Client: The surface this nanobody covers is a stretch of strand and loop, plus a neighbouring helix, on a DUF2218 domain-containing protein from Stappiaceae.

Target sequence: MLCETATVPTTSASKYLQQLCKHFAHKVSVQWDAEKGEVDFPYGDCRIDATDTGLTFSCKAEDASNLSQMKEVIEDHLKRFAWREDLKFSWTQMA

Starting nanobody: QVQLQESGGGLVQAGDSLRLSCAASGRTVSKLGMGWFRQAPGKEREFVAGIASDGSITHYADFVKGRFTISRDNVKNTVYLQMNSLKPEDTAVYYCAAASNRFLGTRARFYAYWGQGTQVTVSS

Co-folded model of the target and the binder:
Amino acid sequence: MLCETATVPTTSASKYLQQLCKHFAHKVSVQWDAEKGEVDFPYGDCRIDATDTGLTFSCKAEDASNLSQMKEVIEDHLKRFAWREDLKFSWTQMA
Amino acid sequence: QVQLQESGGGLVQAGDSLRLSCAASGRTVSKLGMGWFRQAPGKEREFVAGIASDGSITHYADFVKGRFTISRDNVKNTVYLQMNSLKPEDTAVYYCAAASNRFLGTRARFYAYWGQGTQVTVSS
């Protein structure tokens, strides 16, 4: 399993978490509240945490192709929801 | 352990309202997400509405279209489903469910405790 995390500074973290989880719930299994979400993509698992300072994404996938797909999907959707902001993703590979 | 008991079902006419209640016992559900599911004859059990443990976050299946409202009263250890503008296709057994954690979830597998169900029948 490959694991990467990202941080995204924003003061609207809970709003974006909820928008992401509500959107993905149409397609895949999701559970969430205002501060955390868990999304079961076909290509891997993503946990989302929201705090006053930003979002944290923790992504796990079997291989680099699946992980890249998950990261792309997350970035594309979040950037669409956050059209008023220039959000910065800082991805870090984990053990 | 948590025991859940639904009440408030019955036979109504299209356009009517019903309020379902779900009383929890055995322990408080105040730290758990809660949901309502339904099952019509010959169909899979399907998500209707969910609410996170603190009541601040709710989610509804697309077919609800603003007609139903989930709420919770953690002091009374009770969850409600207000159902307005009922249609014949809403006819089903409605189940209250408690999650294994504080989240609302959109699939039955996220819920550890289930009530016995209450029948809702909507005639045209």
């Amino acid at each position: 399993m490959l694991c990467e995390t990202a941080t995204v500074p924003t003061t609207s973290a809970s709003k974006y978490l909820q928008q992401l989880c509500k959107h993905f719930a149409h397609k895949v299994s999701v559970q969430w509240d205002a501060e955390k979400g868990e999304v079961d993509f076909p290509y891997g698992d993503c946990r989302i945490d929201a705090t006053d300072t930003g979002l944290t994404f923790s992504c796990k996938a079997e291989d680099a192709s699946n992980l890249s797909q998950m990261k792309e999907v997350i970035e594309d959707h979040l950037k669409r929801f956050a059209w008023r902001e220039d959000l910065k993703f800082s991805w870090t590979q984990m053990a | 352990q948590v025991q859940l008991q639904e009440s408030g079902g019955g036979l109504v006419q299209a356009g009517d309202s019903l309020r379902l209640s779900c009383a929890a016992s055995g322990r408080t559900v105040s730290k758990l997400g809660m949901g309502w599911f339904r099952q019509a004859p010959g169909k899979e059990r399907e998500f209707v509405a969910g609410i996170a443990s603190d009541g601040s976050i709710t989610h509804y299946a697309d077919f609800v279209k603003g007609r139903f409202t989930i709420s919770r009263d953690n002091v009374k250890n009770t969850v409600y489903l207000q159902m307005n503008s009922l249609k014949p296709e809403d006819t089903a057994v409605y189940y209250c469910a408690a999650a294994s954690n504080r989240f609302l979830g959109t699939r039955a597998r996220f819920y550890a405790y289930w009530g016995q169900g209450t029948q809702v029948t909507v005639s045209s």

Consultant: The structures and binding outcomes here are all computed, with no experiment behind them. Numbering runs sequentially along each chain, not by an antibody scheme. The binder's CDR3 lies along target residues Ser29 to Asp40, while CDR2 reaches the target's Asp33 loop and helix.

Client: Is p.Ala52Gln, in CDR2, likely to hurt the interaction?

Consultant: Yes, it is predicted to hurt badly. The binder's Ala52 rests against target Asp33, and with glutamine no reliable complex emerges. There is probably too little room for the longer side chain.

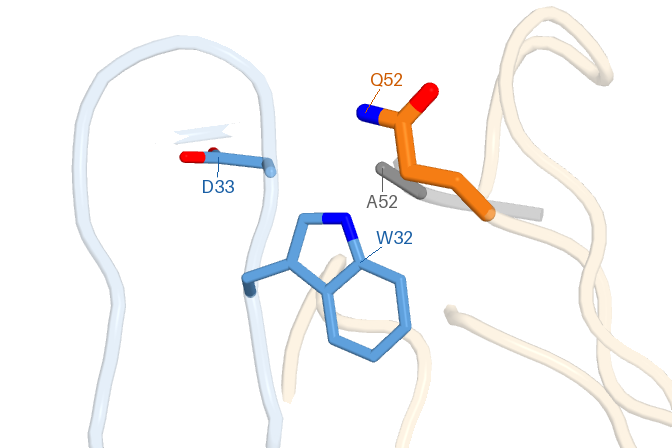
The site of p.Ala52Gln beside target Trp32 and Asp33, with the old side chain gray, the new one orange and target residues blue. Only one of the repeated predictions is pictured each time, with dashes for its possible hydrogen bonds; some don't hold up in repeat predictions, and the text doesn't count them.

Client: Is p.Ser56Gly, also in CDR2, tolerated without loss of affinity?

Consultant: Yes, predicted affinity is about unchanged. Serine only grazes target Ala34, and glycine makes no lasting contact, so little seems to be at stake. The parent sequence, meaning the best design so far, stays as it is.

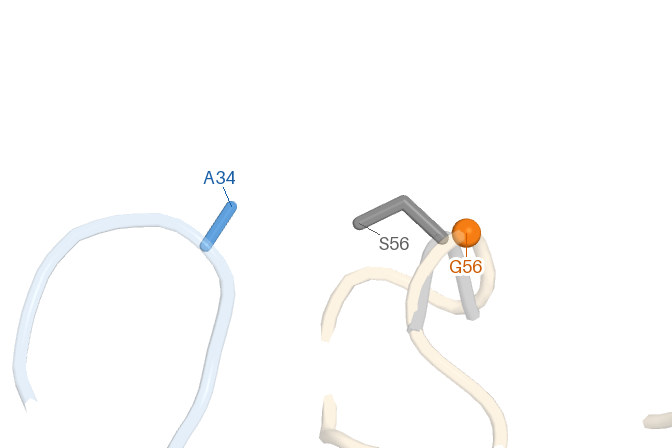
The site of p.Ser56Gly near target Ala34.

Client: Suppose p.Leu104Gly and p.Phe110Ser are introduced together in CDR3. What happens?

Consultant: Predicted binding weakens sharply. Leu104 lies against target Trp32 and shares a backbone hydrogen bond with it, while Phe110 covers target Ser29, Val30 and Gln31. The variant has no dependable placement. Losing two hydrophobic side chains is a plausible cause, though their shares cannot be separated.

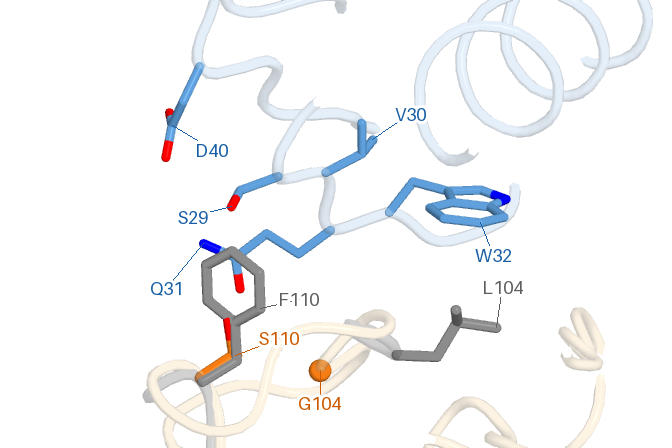
The p.Leu104Gly and p.Phe110Ser variant laid onto the earlier design's pose, with target Ser29 to Trp32 and Asp40.

Client: Characterise the effect of p.Leu104Gln alone.

Consultant: Strongly unfavourable in the prediction. Again no convincing complex forms. Glutamine is near leucine in size but polar, which suggests that the ring of target Trp32 needs a nonpolar partner.

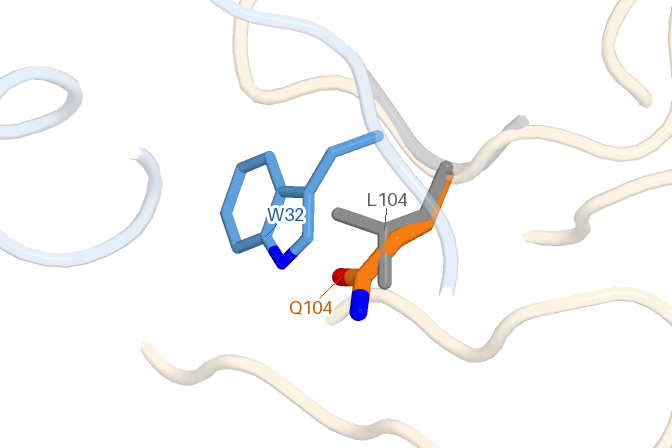
The site of p.Leu104Gln beside target Trp32.

Client: Does p.Arg102Ile, in CDR3, favour or disfavour binding?

Consultant: It heavily disfavours predicted binding. Arg102 forms salt bridges with target Asp33 and Glu35, despite the like charge of target Lys36 nearby. Isoleucine leaves the binder's placement uncertain, perhaps because a branched hydrocarbon suits this charged patch poorly.

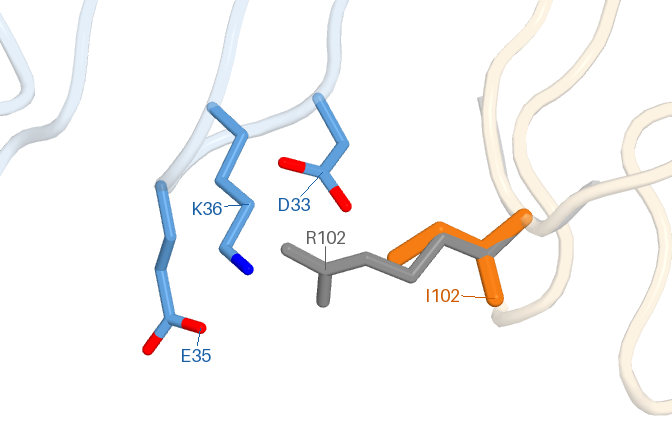
The site of p.Arg102Ile with target Asp33, Glu35 and Lys36.

Client: In what direction, if any, do p.Asn101Ser and p.Arg102Ser together move binding?

Consultant: Predicted binding stays about level. Position 101 loses its hydrogen bond to target Gln31, and Ser102 trades the salt bridges for a hydrogen bond to target Asp33. The binder's His59 also gains contact with target Ala25. The salt bridges thus look dispensable here, possibly because Asp33 still has a polar partner. The parent sequence stands.

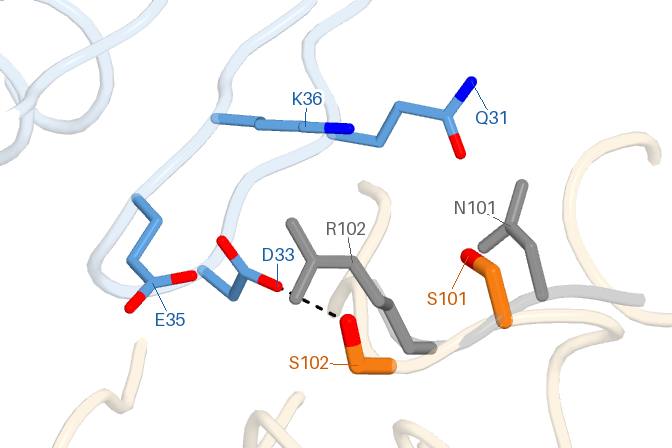
The sites of p.Asn101Ser and p.Arg102Ser with target Gln31, Asp33, Glu35 and Lys36.

Client: Is p.Phe103Tyr, in CDR3, likely to hurt?

Consultant: Yes, binding is expected to weaken. Phe103 nestles among target Gln31, Trp32, Asp33, Lys36 and Glu38. Tyrosine keeps all but Glu38, so its added hydroxyl may be awkward to accommodate.

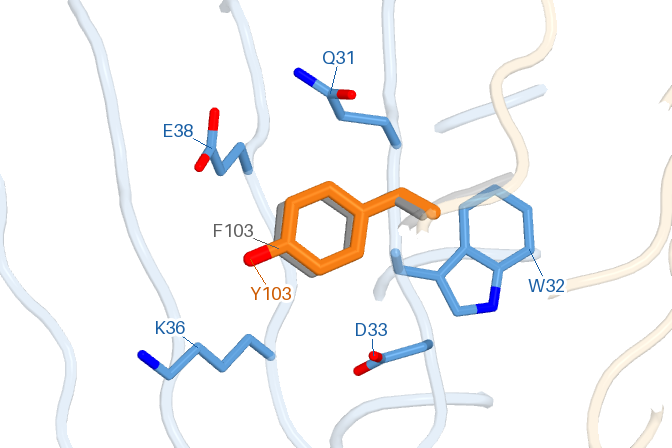
The site of p.Phe103Tyr with target Gln31, Trp32, Asp33, Lys36 and Glu38.

Client: Is p.Ile57Met, in CDR2, tolerated?

Consultant: No, some predicted affinity is lost. Methionine meets the same target residues as isoleucine, Gln18, Asp33 and Ala34, but the binder's Ala52 loses touch with Asp33. The longer chain may nudge CDR2 out of place.

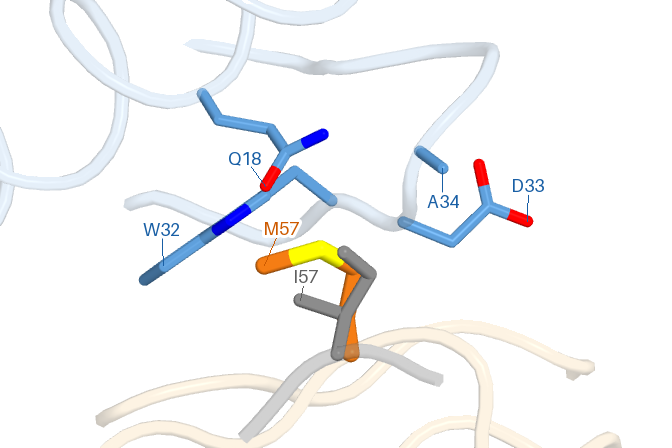
The site of p.Ile57Met with target Gln18, Trp32, Asp33 and Ala34.

Client: Suppose p.Leu104Arg and p.Phe110Tyr go in together. What then?

Consultant: Binding is predicted to fall steeply. Leucine's contact with target Trp32 and phenylalanine's with target Ser29 to Gln31 give way to no trustworthy arrangement. A charge at 104 is a reasonable suspect, given the glutamine result, but this round isolates neither substitution.

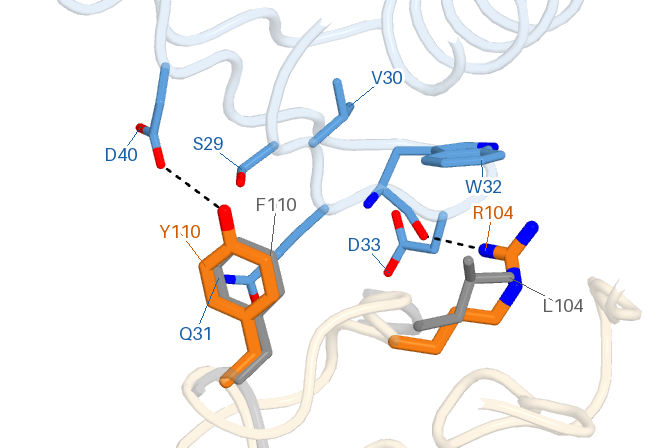
The sites of p.Leu104Arg and p.Phe110Tyr with target Ser29 to Asp33 and Asp40.

Client: Characterise p.Arg107Ser with p.Arg109Lys, both in CDR3.

Consultant: Favourable: modelled binding improves, and both enter the parent sequence. Arg107 leans on target Ser29, which serine only brushes, while Lys109 preserves the salt bridge to target Asp40. These contacts do not explain the gain, and neither substitution can take the credit alone.

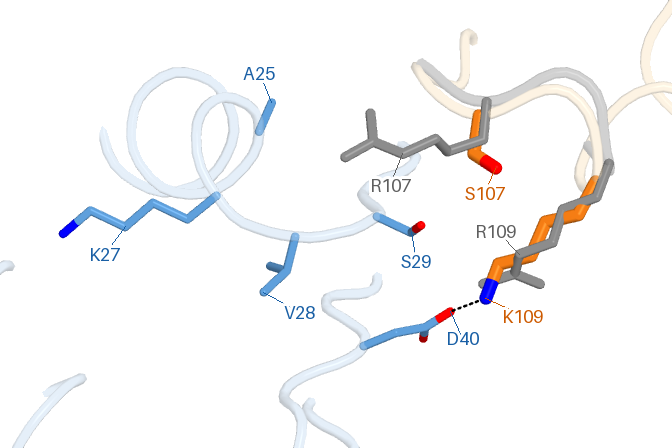
The sites of p.Arg107Ser and p.Arg109Lys with target Ala25, Lys27, Val28, Ser29 and Asp40.

Client: Does p.Leu104Phe favour or disfavour binding?

Consultant: It strongly disfavours it in the prediction. Phenylalanine retains both the backbone hydrogen bond and the packing with target Trp32, so the contacts offer no explanation. Presumably leucine's shape matters as well as its hydrophobicity.

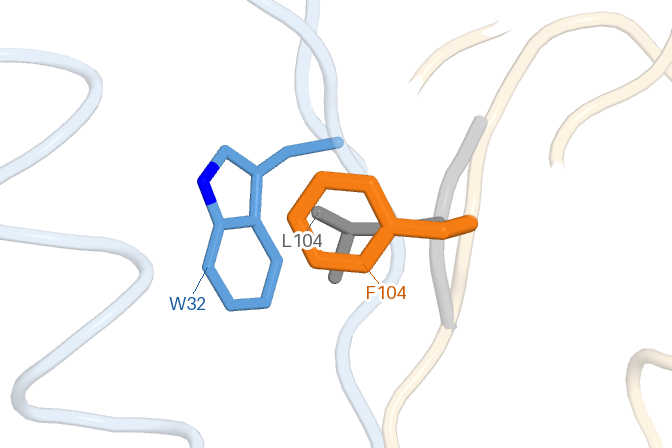
The site of p.Leu104Phe beside target Trp32.

Client: Which way, if any, do p.Ile57Tyr and p.Phe103Ser move binding?

Consultant: Far downward, by prediction. Tyr57 meets target Trp32 instead of Gln18, Asp33 and Ala34. Ser103 still touches target Gln31 and Trp32 and hydrogen-bonds to Asp33, but no longer reaches Lys36. Extra bulk at 57, lost packing at 103, or both could be responsible.

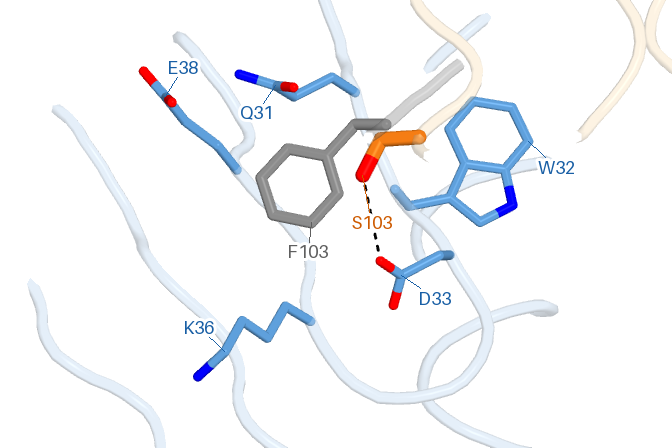
The site of p.Phe103Ser with target Gln31, Trp32, Asp33, Lys36 and Glu38.

Client: Is p.Phe110Ile likely to hurt?

Consultant: Yes, predicted binding drops. Of target Ser29, Val30 and Gln31, isoleucine keeps only Gln31. The binder's Thr106 also loses a hydrogen bond to the backbone of target Val30 and its contact with Trp32. The broad ring probably both covers this stretch and steadies CDR3.

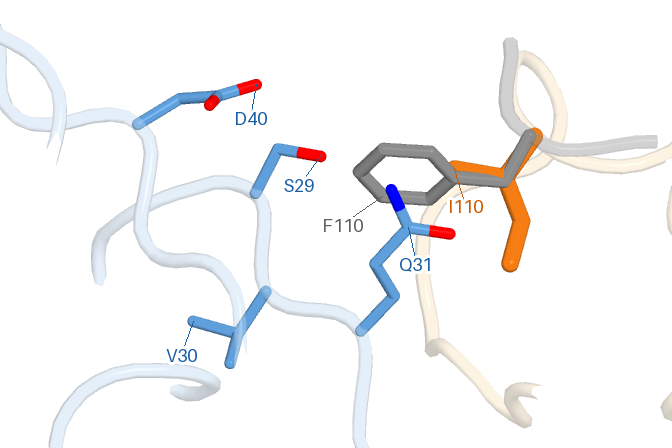
The site of p.Phe110Ile with target Ser29, Val30, Gln31 and Asp40.

Client: Is p.Ile57Val tolerated?

Consultant: Yes, and predicted affinity even improves, so valine joins the parent sequence. It keeps target Asp33 and Ala34 and exchanges Gln18 for Trp32, while the binder's Thr106 picks up target Ala25. One carbon fewer may let the binder settle closer.

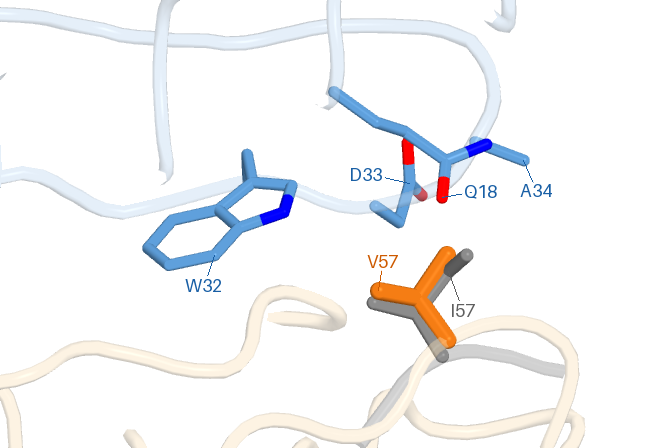
The site of p.Ile57Val with target Gln18, Trp32, Asp33 and Ala34.

Client: Suppose p.Phe103Met is introduced. What happens?

Consultant: Binding is expected to improve, and this substitution is carried forward too. In the current parent sequence, phenylalanine contacts target Gln31, Trp32, Asp33 and Lys36. Methionine adds Glu38, and the binder's Arg102 now nestles against Asp33 and Lys36. A flexible chain plausibly follows this surface better than a rigid ring.

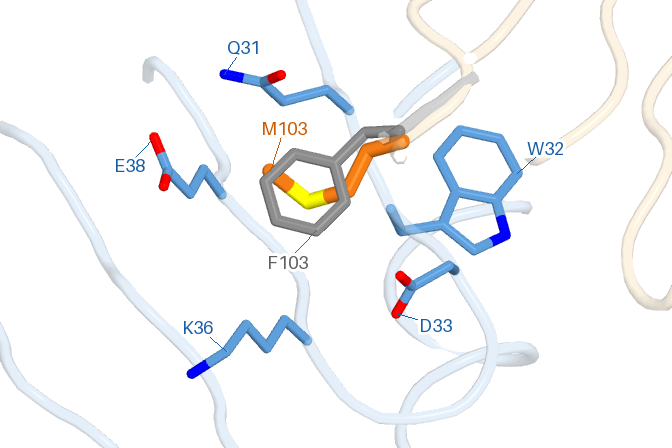
The site of p.Phe103Met with target Gln31, Trp32, Asp33, Lys36 and Glu38.

Client: Characterise p.Gly105Asp with p.Lys109Arg, both in CDR3.

Consultant: Very unfavourable for computed binding. Gly105 skims target Val30 and Gln31, whereas aspartate presses against Gln31. Arg109 fails to hold the salt bridge to target Asp40. The binder's Met103 loses target Glu38, and Thr106 loses a hydrogen bond to target Val30. Arginine makes that salt bridge in the starting design, so aspartate may be displacing the loop, though the pair leaves this unproven.

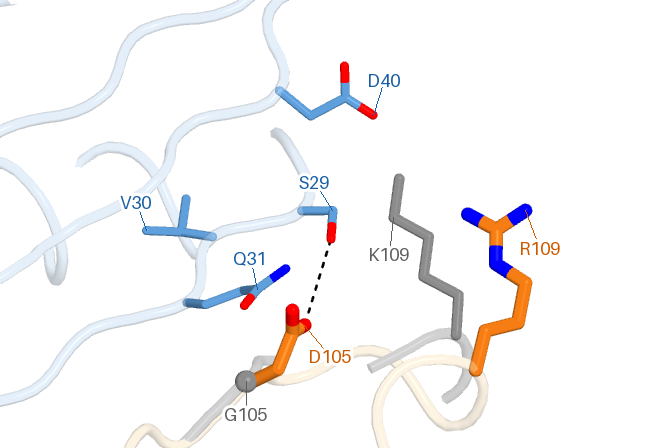
The sites of p.Gly105Asp and p.Lys109Arg with target Ser29, Val30, Gln31 and Asp40.

Client: Does p.Met103Ile favour or disfavour binding?

Consultant: It is predicted to disfavour it greatly. Isoleucine keeps target Gln31, Trp32 and Asp33 but misses Lys36 and Glu38, and the binder's Asn101 loses its hydrogen bond to Gln31. A shorter chain that branches near the backbone seems unable to span the site.

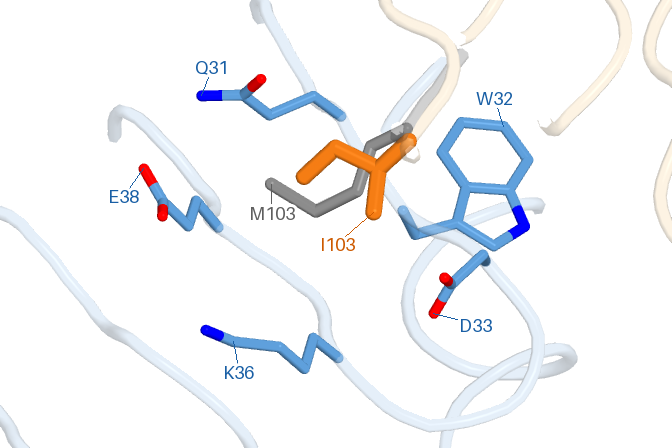
The site of p.Met103Ile with target Gln31, Trp32, Asp33, Lys36 and Glu38.

Client: In what direction, if any, does p.Ser56Asp move binding?

Consultant: Predicted binding hardly moves, and the parent sequence stays. Serine's faint contact with target Ala34 disappears, as do those of binder Val57 with target Trp32 and binder Arg102 with target Lys36. As with glycine, position 56 appears peripheral.

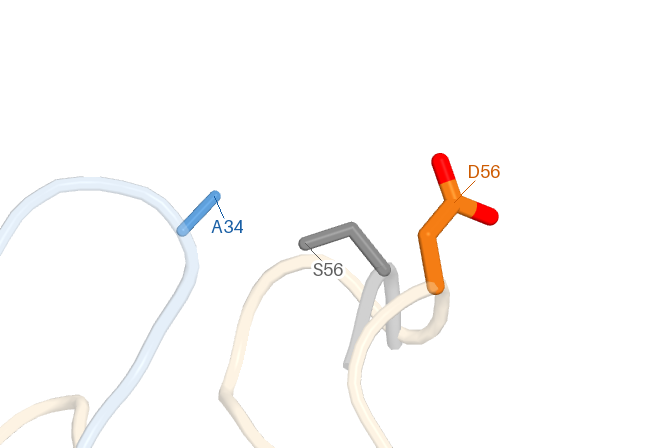
The site of p.Ser56Asp near target Ala34.

Client: Which design is best overall?

Consultant: The one carrying p.Ile57Val, p.Phe103Met, p.Arg107Ser and p.Arg109Lys. Its modelled interface is confident, and it is predicted to bind far better than the start.

Final sequence: QVQLQESGGGLVQAGDSLRLSCAASGRTVSKLGMGWFRQAPGKEREFVAGIASDGSVTHYADFVKGRFTISRDNVKNTVYLQMNSLKPEDTAVYYCAAASNRMLGTSAKFYAYWGQGTQVTVSS

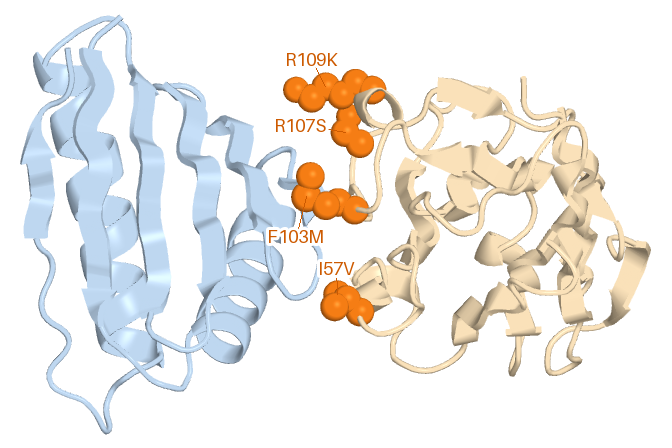
The whole final complex, with the target pale blue, the binder pale orange and side chains that differ from the start as orange spheres.

Client: What does this target want from a binder?

Consultant: The predictions favour a CDR3 fitted closely along target Ser29 to Asp33, with backbone hydrogen bonds from binder positions 104 and 106. They prefer leucine at 104 against target Trp32, a long, flexible methionine at 103 reaching target Lys36 and Glu38, and phenylalanine at 110. Position 102 seems to need a polar partner for target Asp33. Lysine at 109, facing target Asp40, does well together with serine at 107. In CDR2 they favour compact side chains, alanine at 52 and valine at 57, while 56 is permissive.

They argue against longer side chains at 52 or 57, isoleucine at 102, 103 or 110, tyrosine at 103, and polar or aromatic replacements at 104. More tentatively, they favour leaving glycine at 105.